# An antibody Fv against O46895

The starting design is an antibody Fv modelled against the protein with UniProt accession O46895. Its heavy chain loops sit across helices and neighboring strands and loops of the target, with the light chain alongside.

Target sequence: MGSNKIKNLVQYEIQDFVSLNKMDTKSHDSLNLNVSKKSRYLLHRVLTNQLINNRSGNACTKTRSEVEGGGKKPWKQKGTGNARAGSSNSPLWKGGGVTFGPKPRTFSNKTNKKERLLALTTALYLKSNNTKVINLDNLDFTNLKTRDLVIKCSNLIENYKKDQKILFVAEPTASGLWRYVKNISNVDLIYTTGLDLKKILQAHHIIFTCKALNDVKEVFNEQ

Starting design: VH: EVQLVESGGGLVKPGGSLRLSCAASGFTFDDYYMYWVRQAPGKGLEWVGEIYPSSGWTDYNEKFKSRFTISLDNSKNTLYLQMGSLRAEDTAVYYCARESWTLYDWGPGYYFDSWGQGTTVTVSS VL: DIVMTQSPDSLAVSLGERATISCKASQSVDYSGSSYMNWYQQKPGQPPKLLIYDASNRATGIPARFSGSGSGTDFTLTISSLEPEDFATYYCQQSKDWPYTFGQGTKLEIK

Folding the sequences together gives this model.
Amino acid sequence: MGSNKIKNLVQYEIQDFVSLNKMDTKSHDSLNLNVSKKSRYLLHRVLTNQLINNRSGNACTKTRSEVEGGGKKPWKQKGTGNARAGSSNSPLWKGGGVTFGPKPRTFSNKTNKKERLLALTTALYLKSNNTKVINLDNLDFTNLKTRDLVIKCSNLIENYKKDQKILFVAEPTASGLWRYVKNISNVDLIYTTGLDLKKILQAHHIIFTCKALNDVKEVFNEQ
Amino acid sequence: EVQLVESGGGLVKPGGSLRLSCAASGFTFDDYYMYWVRQAPGKGLEWVGEIYPSSGWTDYNEKFKSRFTISLDNSKNTLYLQMGSLRAEDTAVYYCARESWTLYDWGPGYYFDSWGQGTTVTVSS
Amino acid sequence: DIVMTQSPDSLAVSLGERATISCKASQSVDYSGSSYMNWYQQKPGQPPKLLIYDASNRATGIPARFSGSGSGTDFTLTISSLEPEDFATYYCQQSKDWPYTFGQGTKLEIK
């Protein structure tokens, strides 16, 4: 029986978002991504838990990534044929002597964090051909217009279609970008402090900033 | 219209090698898990392996893992099965198939919604 | 691996009559209220064609005479009134756990 996960190196070419036509060759950057051998099962389980928790009015910090909701997609969970998790007498009910204080019930068992991280890295790996890394160092937000952002996205993404969803992943200090992203219906933004599996799965294209890529290296290397 | 067309089958002696191709059209090739599935004469269906074109992820039925390799050419929307050290028991019709699941469509089912016509491999001394 | 066993191996039935094919899994294929059992039809010289997914849902374009039922480990494909084009081999396939596995097939013949 082989390992349930495999570590994979993904390389990204860094592109300058400001200058569209005259790019110097930029360095590459990379992520080591653990990928589940049971990816579809894992993604289904973690996504379903996320959708249930959102409906319960989760008191944890909401991210802008939850703007669109889960849509009308009827996701069916694999594995609850073992229905024991729904029996109400397991550790996720009153039998859980371990408490996280006022923390939300989203941490209902001790493996949720590891499982959530594996789902995130699995999803990012499966989308690696549709993931790009950009350098925003020279972007002047005071001169940026929403139309300019749309044009830059269309130039960055080969065969771009307006009905495709674009997800920016940015460092928390890049809050100026949100002002422009919010006005574009097919573009969304999440921060590295609030990685969101649903938004990652919904995106046709994922765009990391260089700084955001560095942030997630620390998060994913602690796996 | 979704189309999957296999080719490259033929007669091969035991210990030989063969490369099968599956040309895909009518859908976004990168979005779907693609499979090789085989059927020996008068027998049932047996999966060989899978690939996810958007990442190059592969996984194999353990009985073939050391001898068979799945690869692709994204520019041609073409899937390949490289078979080595062929044995008489590898005689079969080889199909490529598309799984219904995508990262963007989280529907209820995981099934093969499209199949090619198959290509026949005969391993005989 | 989940072993799928079909019965009968072959079945002879007259046109207009009902045919019933069973599939038994070596362990449950249920997850989260769904049964991950699929049915395929295969005619000689042709690839398989999806009939039923998730135990009971007909695939697009499949006539209403085809129906699926069951849960857990025991599943049934029913053809309520046989037509000439229904004489083929039928396979069940589980998609609950990796690797996906198929039954050995049931050949449906004209009596």

Every structure here is predicted, and every effect on binding comes from scoring a modelled interface, not from measurement. Numbering is sequential along each chain, and antibody residues are marked heavy or light.

Target Arg40 forms salt bridges with heavy Glu50 and Glu99, hydrogen bonds to heavy Tyr35, and rests against heavy Tyr33 and Trp101. CDR-H2 and CDR-H3 cover the region around target Leu126, while heavy Trp106 reaches target Leu47 and Leu201. Light Tyr31 lies on target Tyr41 and His44, and light Asp97 pairs with target Lys38.

Each design makes one substitution in the parent sequence, meaning the best so far, and is compared with it.

## CDR-L1 and the residues around target Arg40

What does histidine in place of light Asp30 do?

The design ranks about level with the parent sequence, which is kept. Neither residue has a lasting contact with the target. The pose shifts, adding contacts such as a hydrogen bond from light Ser32 to target Arg45 but parting light Tyr31 from target His44. These changes may roughly cancel.

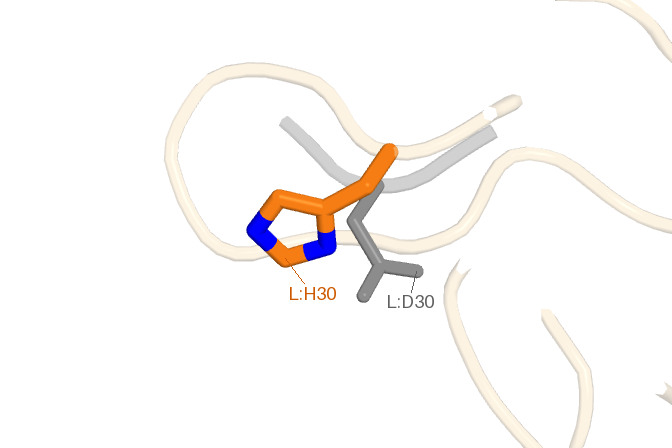
Histidine (orange) in place of light Asp30 (gray), with the old binder laid onto the new pose; target residues, blue in close-ups, are too distant to be drawn here. The close-ups each come from a single predicted structure, whose polar contacts are dashed; the text counts only contacts that most of the models share.

How does glutamate in place of heavy Trp101 fare?

It is strongly disfavored by the calculation and is dropped. The tryptophan lies against target Arg40 and Leu43, whereas the glutamate design cannot be placed reliably. Losing the ring and adding a negative charge near the acids already serving target Arg40 could both contribute.

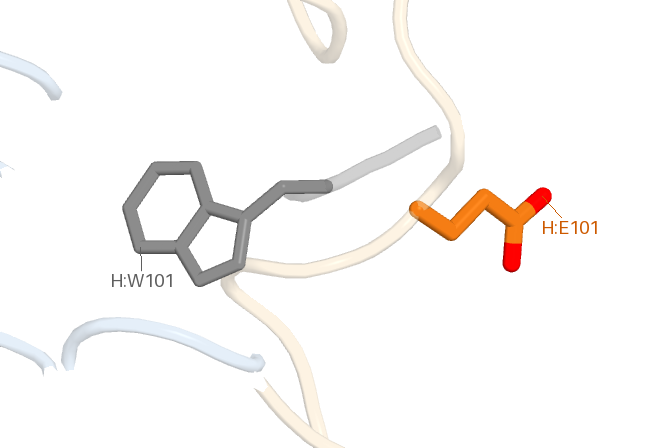
Glutamate in place of heavy Trp101, with the old binder laid onto the new pose and no target residue near enough to draw.

What about phenylalanine in place of heavy Trp101?

This design ranks higher and becomes the parent sequence. In a shifted pose, the smaller ring stays against target Arg40 and gives up target Leu43. Taken with the glutamate result, this suggests that an aromatic face beside the arginine is useful and that a compact one fits better.

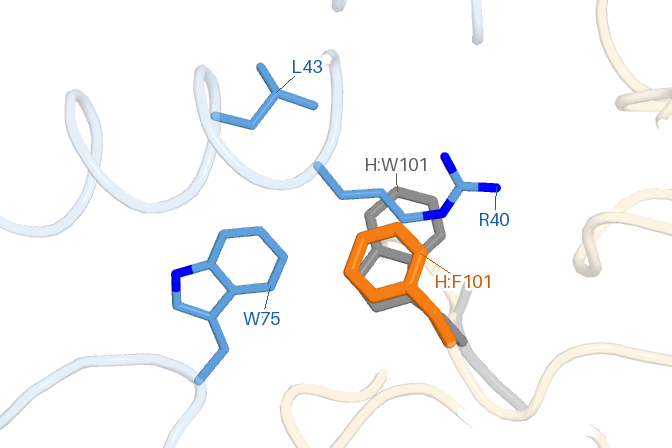
Phenylalanine in place of heavy Trp101, shown with target Arg40, Leu43 and Trp75.

Where does leucine in place of heavy Tyr33 rank?

It ranks far lower, so the tyrosine stays. That CDR-H1 residue hydrogen bonds to target Ser39 and leans on target Arg40; with leucine, no dependable pose emerges. Leucine lacks both the hydroxyl and the flat ring, and this design cannot tell which loss matters more.

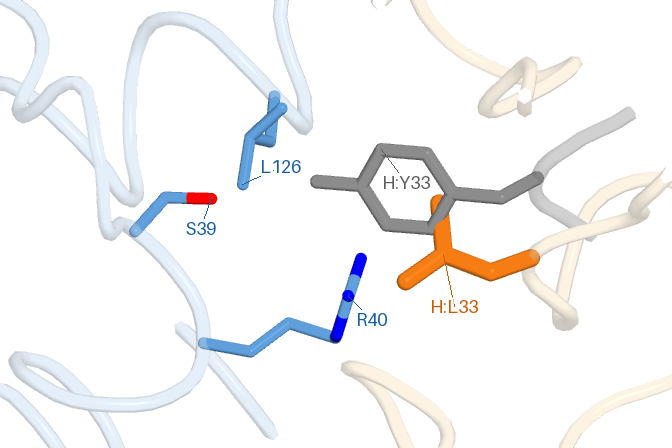
Leucine in place of heavy Tyr33, shown with target Ser39, Arg40 and Leu126.

What follows from asparagine in place of heavy Tyr35?

The result is far inferior by the score and is set aside. Tyrosine hydrogen bonds to target Arg40, while the asparagine design has no trustworthy placement. A short amide may be unable to fill the space the ring occupies.

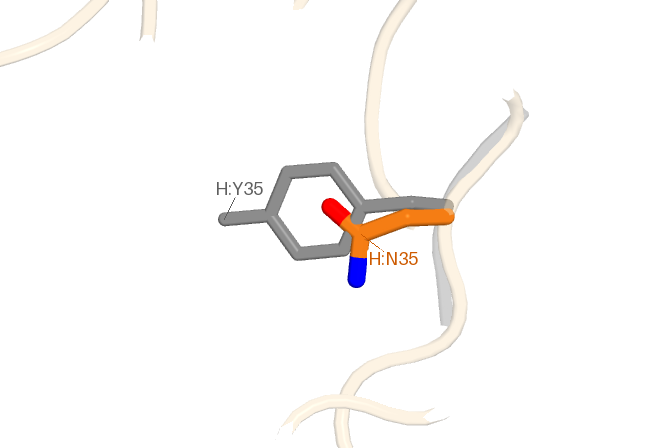
Asparagine in place of heavy Tyr35, with the old binder overlaid on the new pose and no target residue in drawing range.

## The light chain beside target Tyr41 and His44

How does isoleucine in place of light Lys96 compare?

The calculation has no real preference, and the parent sequence stands. Both side chains rest on target Tyr41, suggesting that this contact does not need a charge. Gains elsewhere, including a salt bridge from heavy Asp59 to target Lys37, come with the loss of heavy Tyr104's contact with target Lys127.

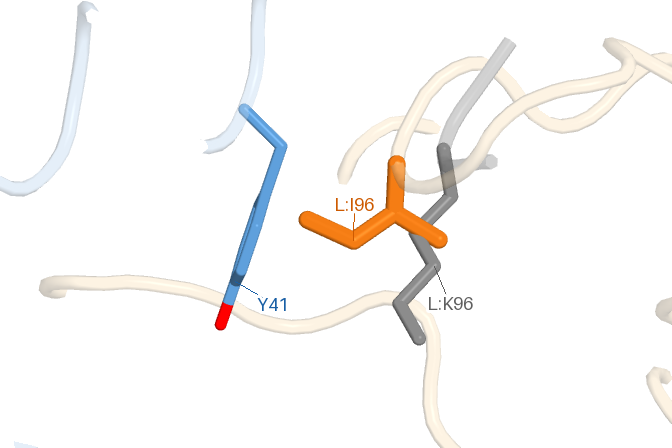
Isoleucine in place of light Lys96, shown with target Tyr41.

What happens with methionine in place of light Ser32?

The design ranks far lower and is not kept. The serine only grazes target His44, yet the methionine design yields no reliable pose. So slight an original contact does not explain so large a fall.

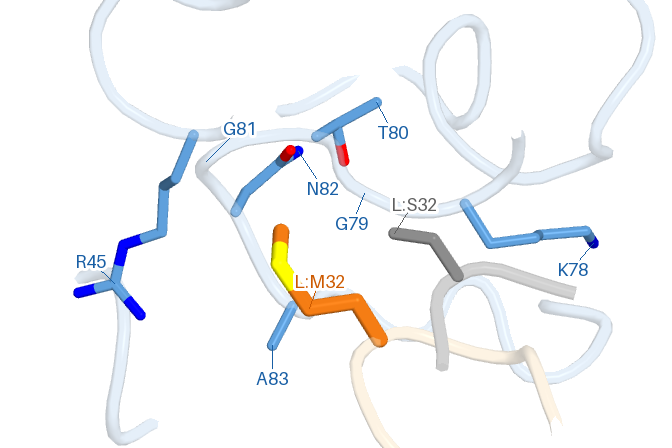
Methionine in place of light Ser32, shown with target Arg45 and the stretch from target Lys78 to Ala83.

## CDR-H1 beside target Arg40

How does the calculation treat histidine in place of heavy Tyr35?

It favors the substitution, which joins heavy Phe101 in the parent sequence. The hydrogen bond to target Arg40 gives way to a faint touch. As the pose shifts, heavy Tyr110 settles against that arginine, heavy Glu99 stops packing against it, and light Tyr31 hydrogen bonds to the backbone of target Tyr41.

The original hydrogen bond therefore seems dispensable. Histidine keeps a ring, which asparagine lacks, and being smaller than tyrosine it may let its neighbors fit better.

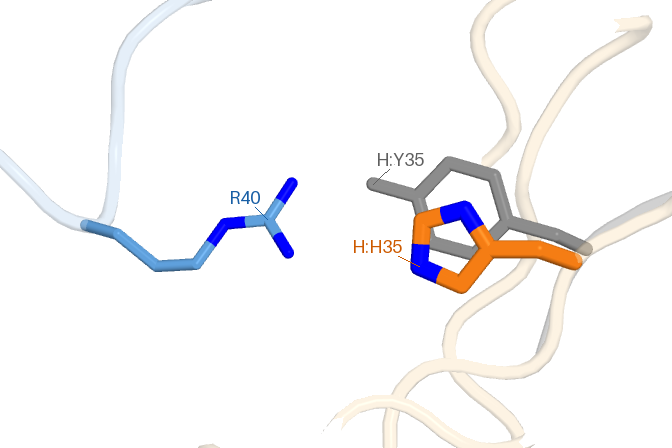
Histidine in place of heavy Tyr35, shown with target Arg40.

## CDR-L3 against target Lys38 and Tyr41

What is the effect of threonine in place of light Lys96?

The ranking hardly moves, and the substitution is not carried forward. Threonine keeps the backbone hydrogen bond that lysine makes to target Tyr41 in this parent sequence, and also nestles against that residue. The pose shifts, and heavy Trp106 trades target Leu43 and His44 for target Gln202, perhaps offsetting any gain.

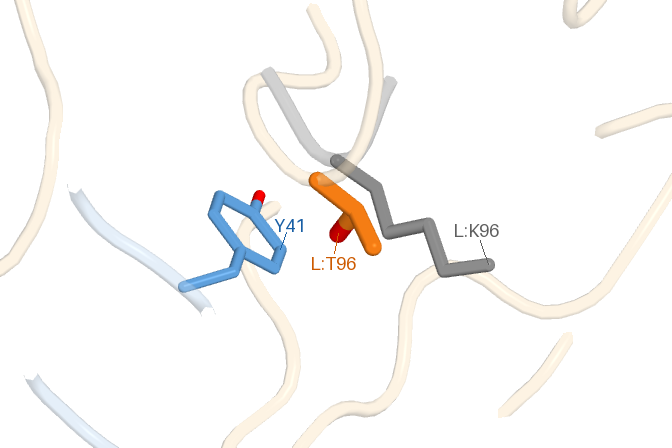
Threonine in place of light Lys96, shown with target Tyr41.

Where does glutamine in place of light Asp97 leave the design?

It is inferior by the score, so aspartate remains. The salt bridge to target Lys38 disappears, and in the shifted pose glutamine merely brushes target Tyr41. Light Trp98 also leaves target Lys38. A neutral amide probably cannot make up for the lost charge pair.

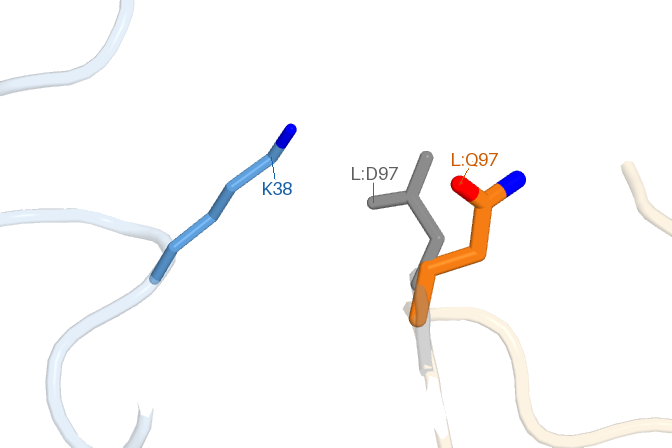
Glutamine in place of light Asp97, shown with target Lys38.

And glycine in place of light Lys96?

This design is superior by the score and becomes the parent sequence. The backbone hydrogen bond to target Tyr41 dwindles to a marginal contact. The pose shifts, light Trp98 leaves target Lys38 and Arg40, and heavy Asp59 forms a salt bridge with target Lys37.

That bridge also appears with isoleucine, which brings no benefit, so it is unlikely to be the whole reason. Since isoleucine and threonine each rank level with lysine, glycine's backbone freedom or lack of bulk may be what helps.

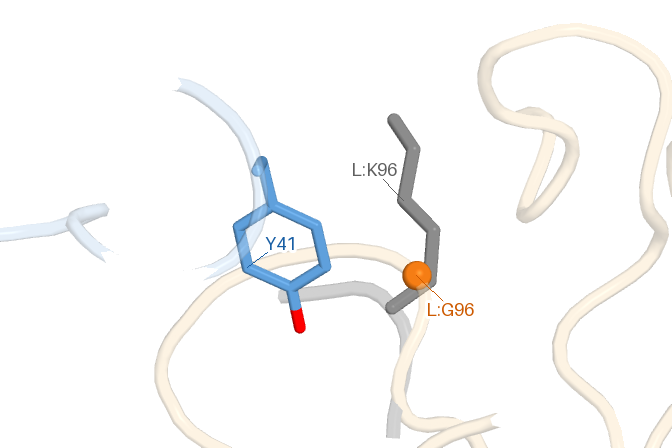
Glycine in place of light Lys96, shown with target Tyr41.

## CDR-H3 and CDR-L1 along the target helices

What does arginine in place of heavy Trp106 bring?

The calculation disfavors it, and tryptophan is retained. The indole spreads over target Leu43, His44, Leu47 and Leu201, whereas arginine only skims target His44 and Leu51. A flexible, charged side chain is probably a poor match for this leucine-rich surface.

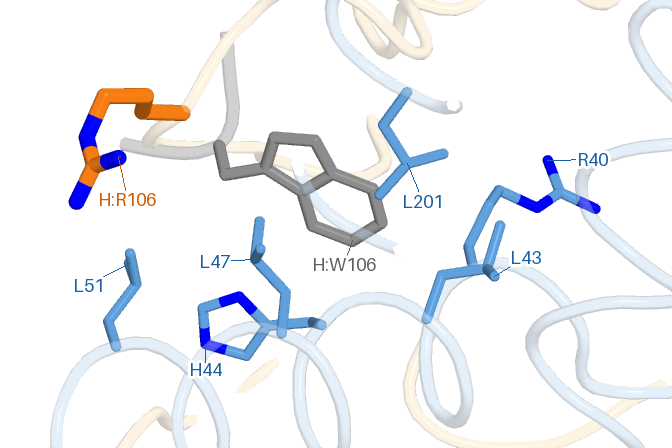
Arginine in place of heavy Trp106, shown with target Arg40, Leu43, His44, Leu47, Leu51 and Leu201.

How does tyrosine in place of light Ser32 rank?

It comes out about even, leaving the parent sequence unchanged. Serine scarcely reaches target His44, while tyrosine lies against target His44, Arg45, Thr48, Gly101 and Pro102. Elsewhere, heavy Trp106 loses target Leu201. A broader contact thus need not improve predicted binding. Size alone also seems not to explain the methionine result, although that design has a different parent sequence.

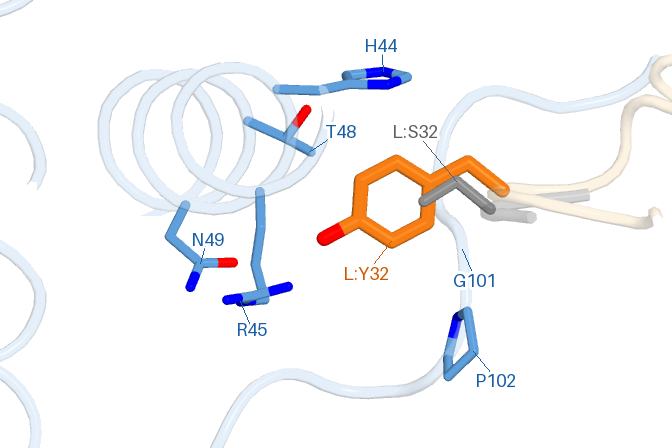
Tyrosine in place of light Ser32, with the old binder laid onto the new pose beside target His44, Arg45, Thr48, Asn49, Gly101 and Pro102.

What comes of isoleucine in place of heavy Leu103?

The design ranks slightly lower, and leucine is kept. Leucine sits against target Leu126, Lys127 and Leu201, while isoleucine only just reaches the latter two. The pose shifts, losing hydrogen bonds to target Ser39 and Asn129 and gaining others to target Leu126 and Lys127. Branching nearer the backbone may suit this surface a little less well.

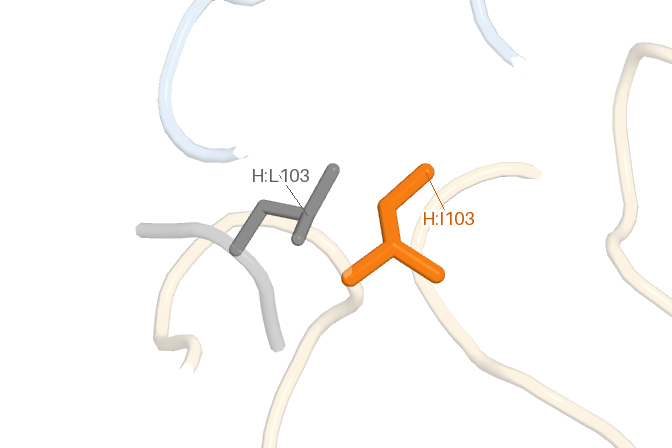
Isoleucine in place of heavy Leu103, with the old binder overlaid on the new pose and no target residue close enough to show.

## The whole interface

The best design of the series carries phenylalanine in place of heavy Trp101, histidine in place of heavy Tyr35 and glycine in place of light Lys96. It ranks far higher than the start, and its interface is predicted with confidence.

Its sequence: VH: EVQLVESGGGLVKPGGSLRLSCAASGFTFDDYYMHWVRQAPGKGLEWVGEIYPSSGWTDYNEKFKSRFTISLDNSKNTLYLQMGSLRAEDTAVYYCARESFTLYDWGPGYYFDSWGQGTTVTVSS VL: DIVMTQSPDSLAVSLGERATISCKASQSVDYSGSSYMNWYQQKPGQPPKLLIYDASNRATGIPARFSGSGSGTDFTLTISSLEPEDFATYYCQQSGDWPYTFGQGTKLEIK

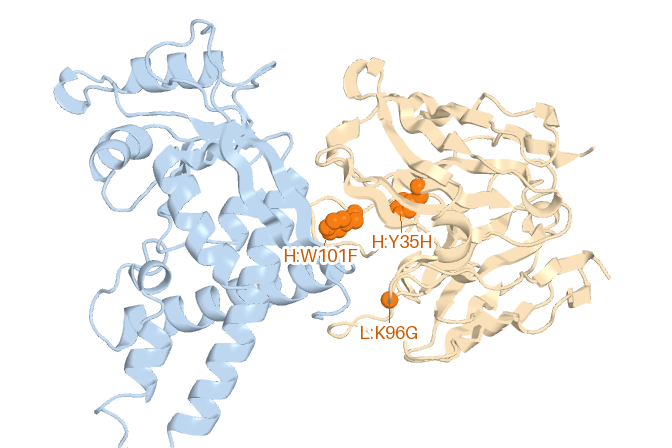
The whole final complex, with the target pale blue, the binder pale orange and the side chains that differ from the start as orange spheres.

The predictions favor a binder that surrounds target Arg40 with acids and rings: heavy Glu50 and Glu99 for salt bridges, heavy Tyr33, Phe101 and Tyr110 for packing, and light Tyr100 for a hydrogen bond. Among the residues tried, compact rings do best at heavy positions 35 and 101, and glycine at light position 96.

Beyond that center, they favor tryptophan at heavy position 106 on the leucine-rich patch and, narrowly, leucine at heavy position 103. Light Asp97 and heavy Asp59 supply negative charge for target Lys38 and Lys37, respectively. Heavy Tyr52, Ser55 and Trp57 cover target Tyr125 and Leu126, though no substitution tests CDR-H2.

The predictions argue most strongly against giving up the rings at heavy positions 33, 35 and 101, and against methionine at light position 32. They also disfavor arginine at heavy position 106 and neutral glutamine at light position 97.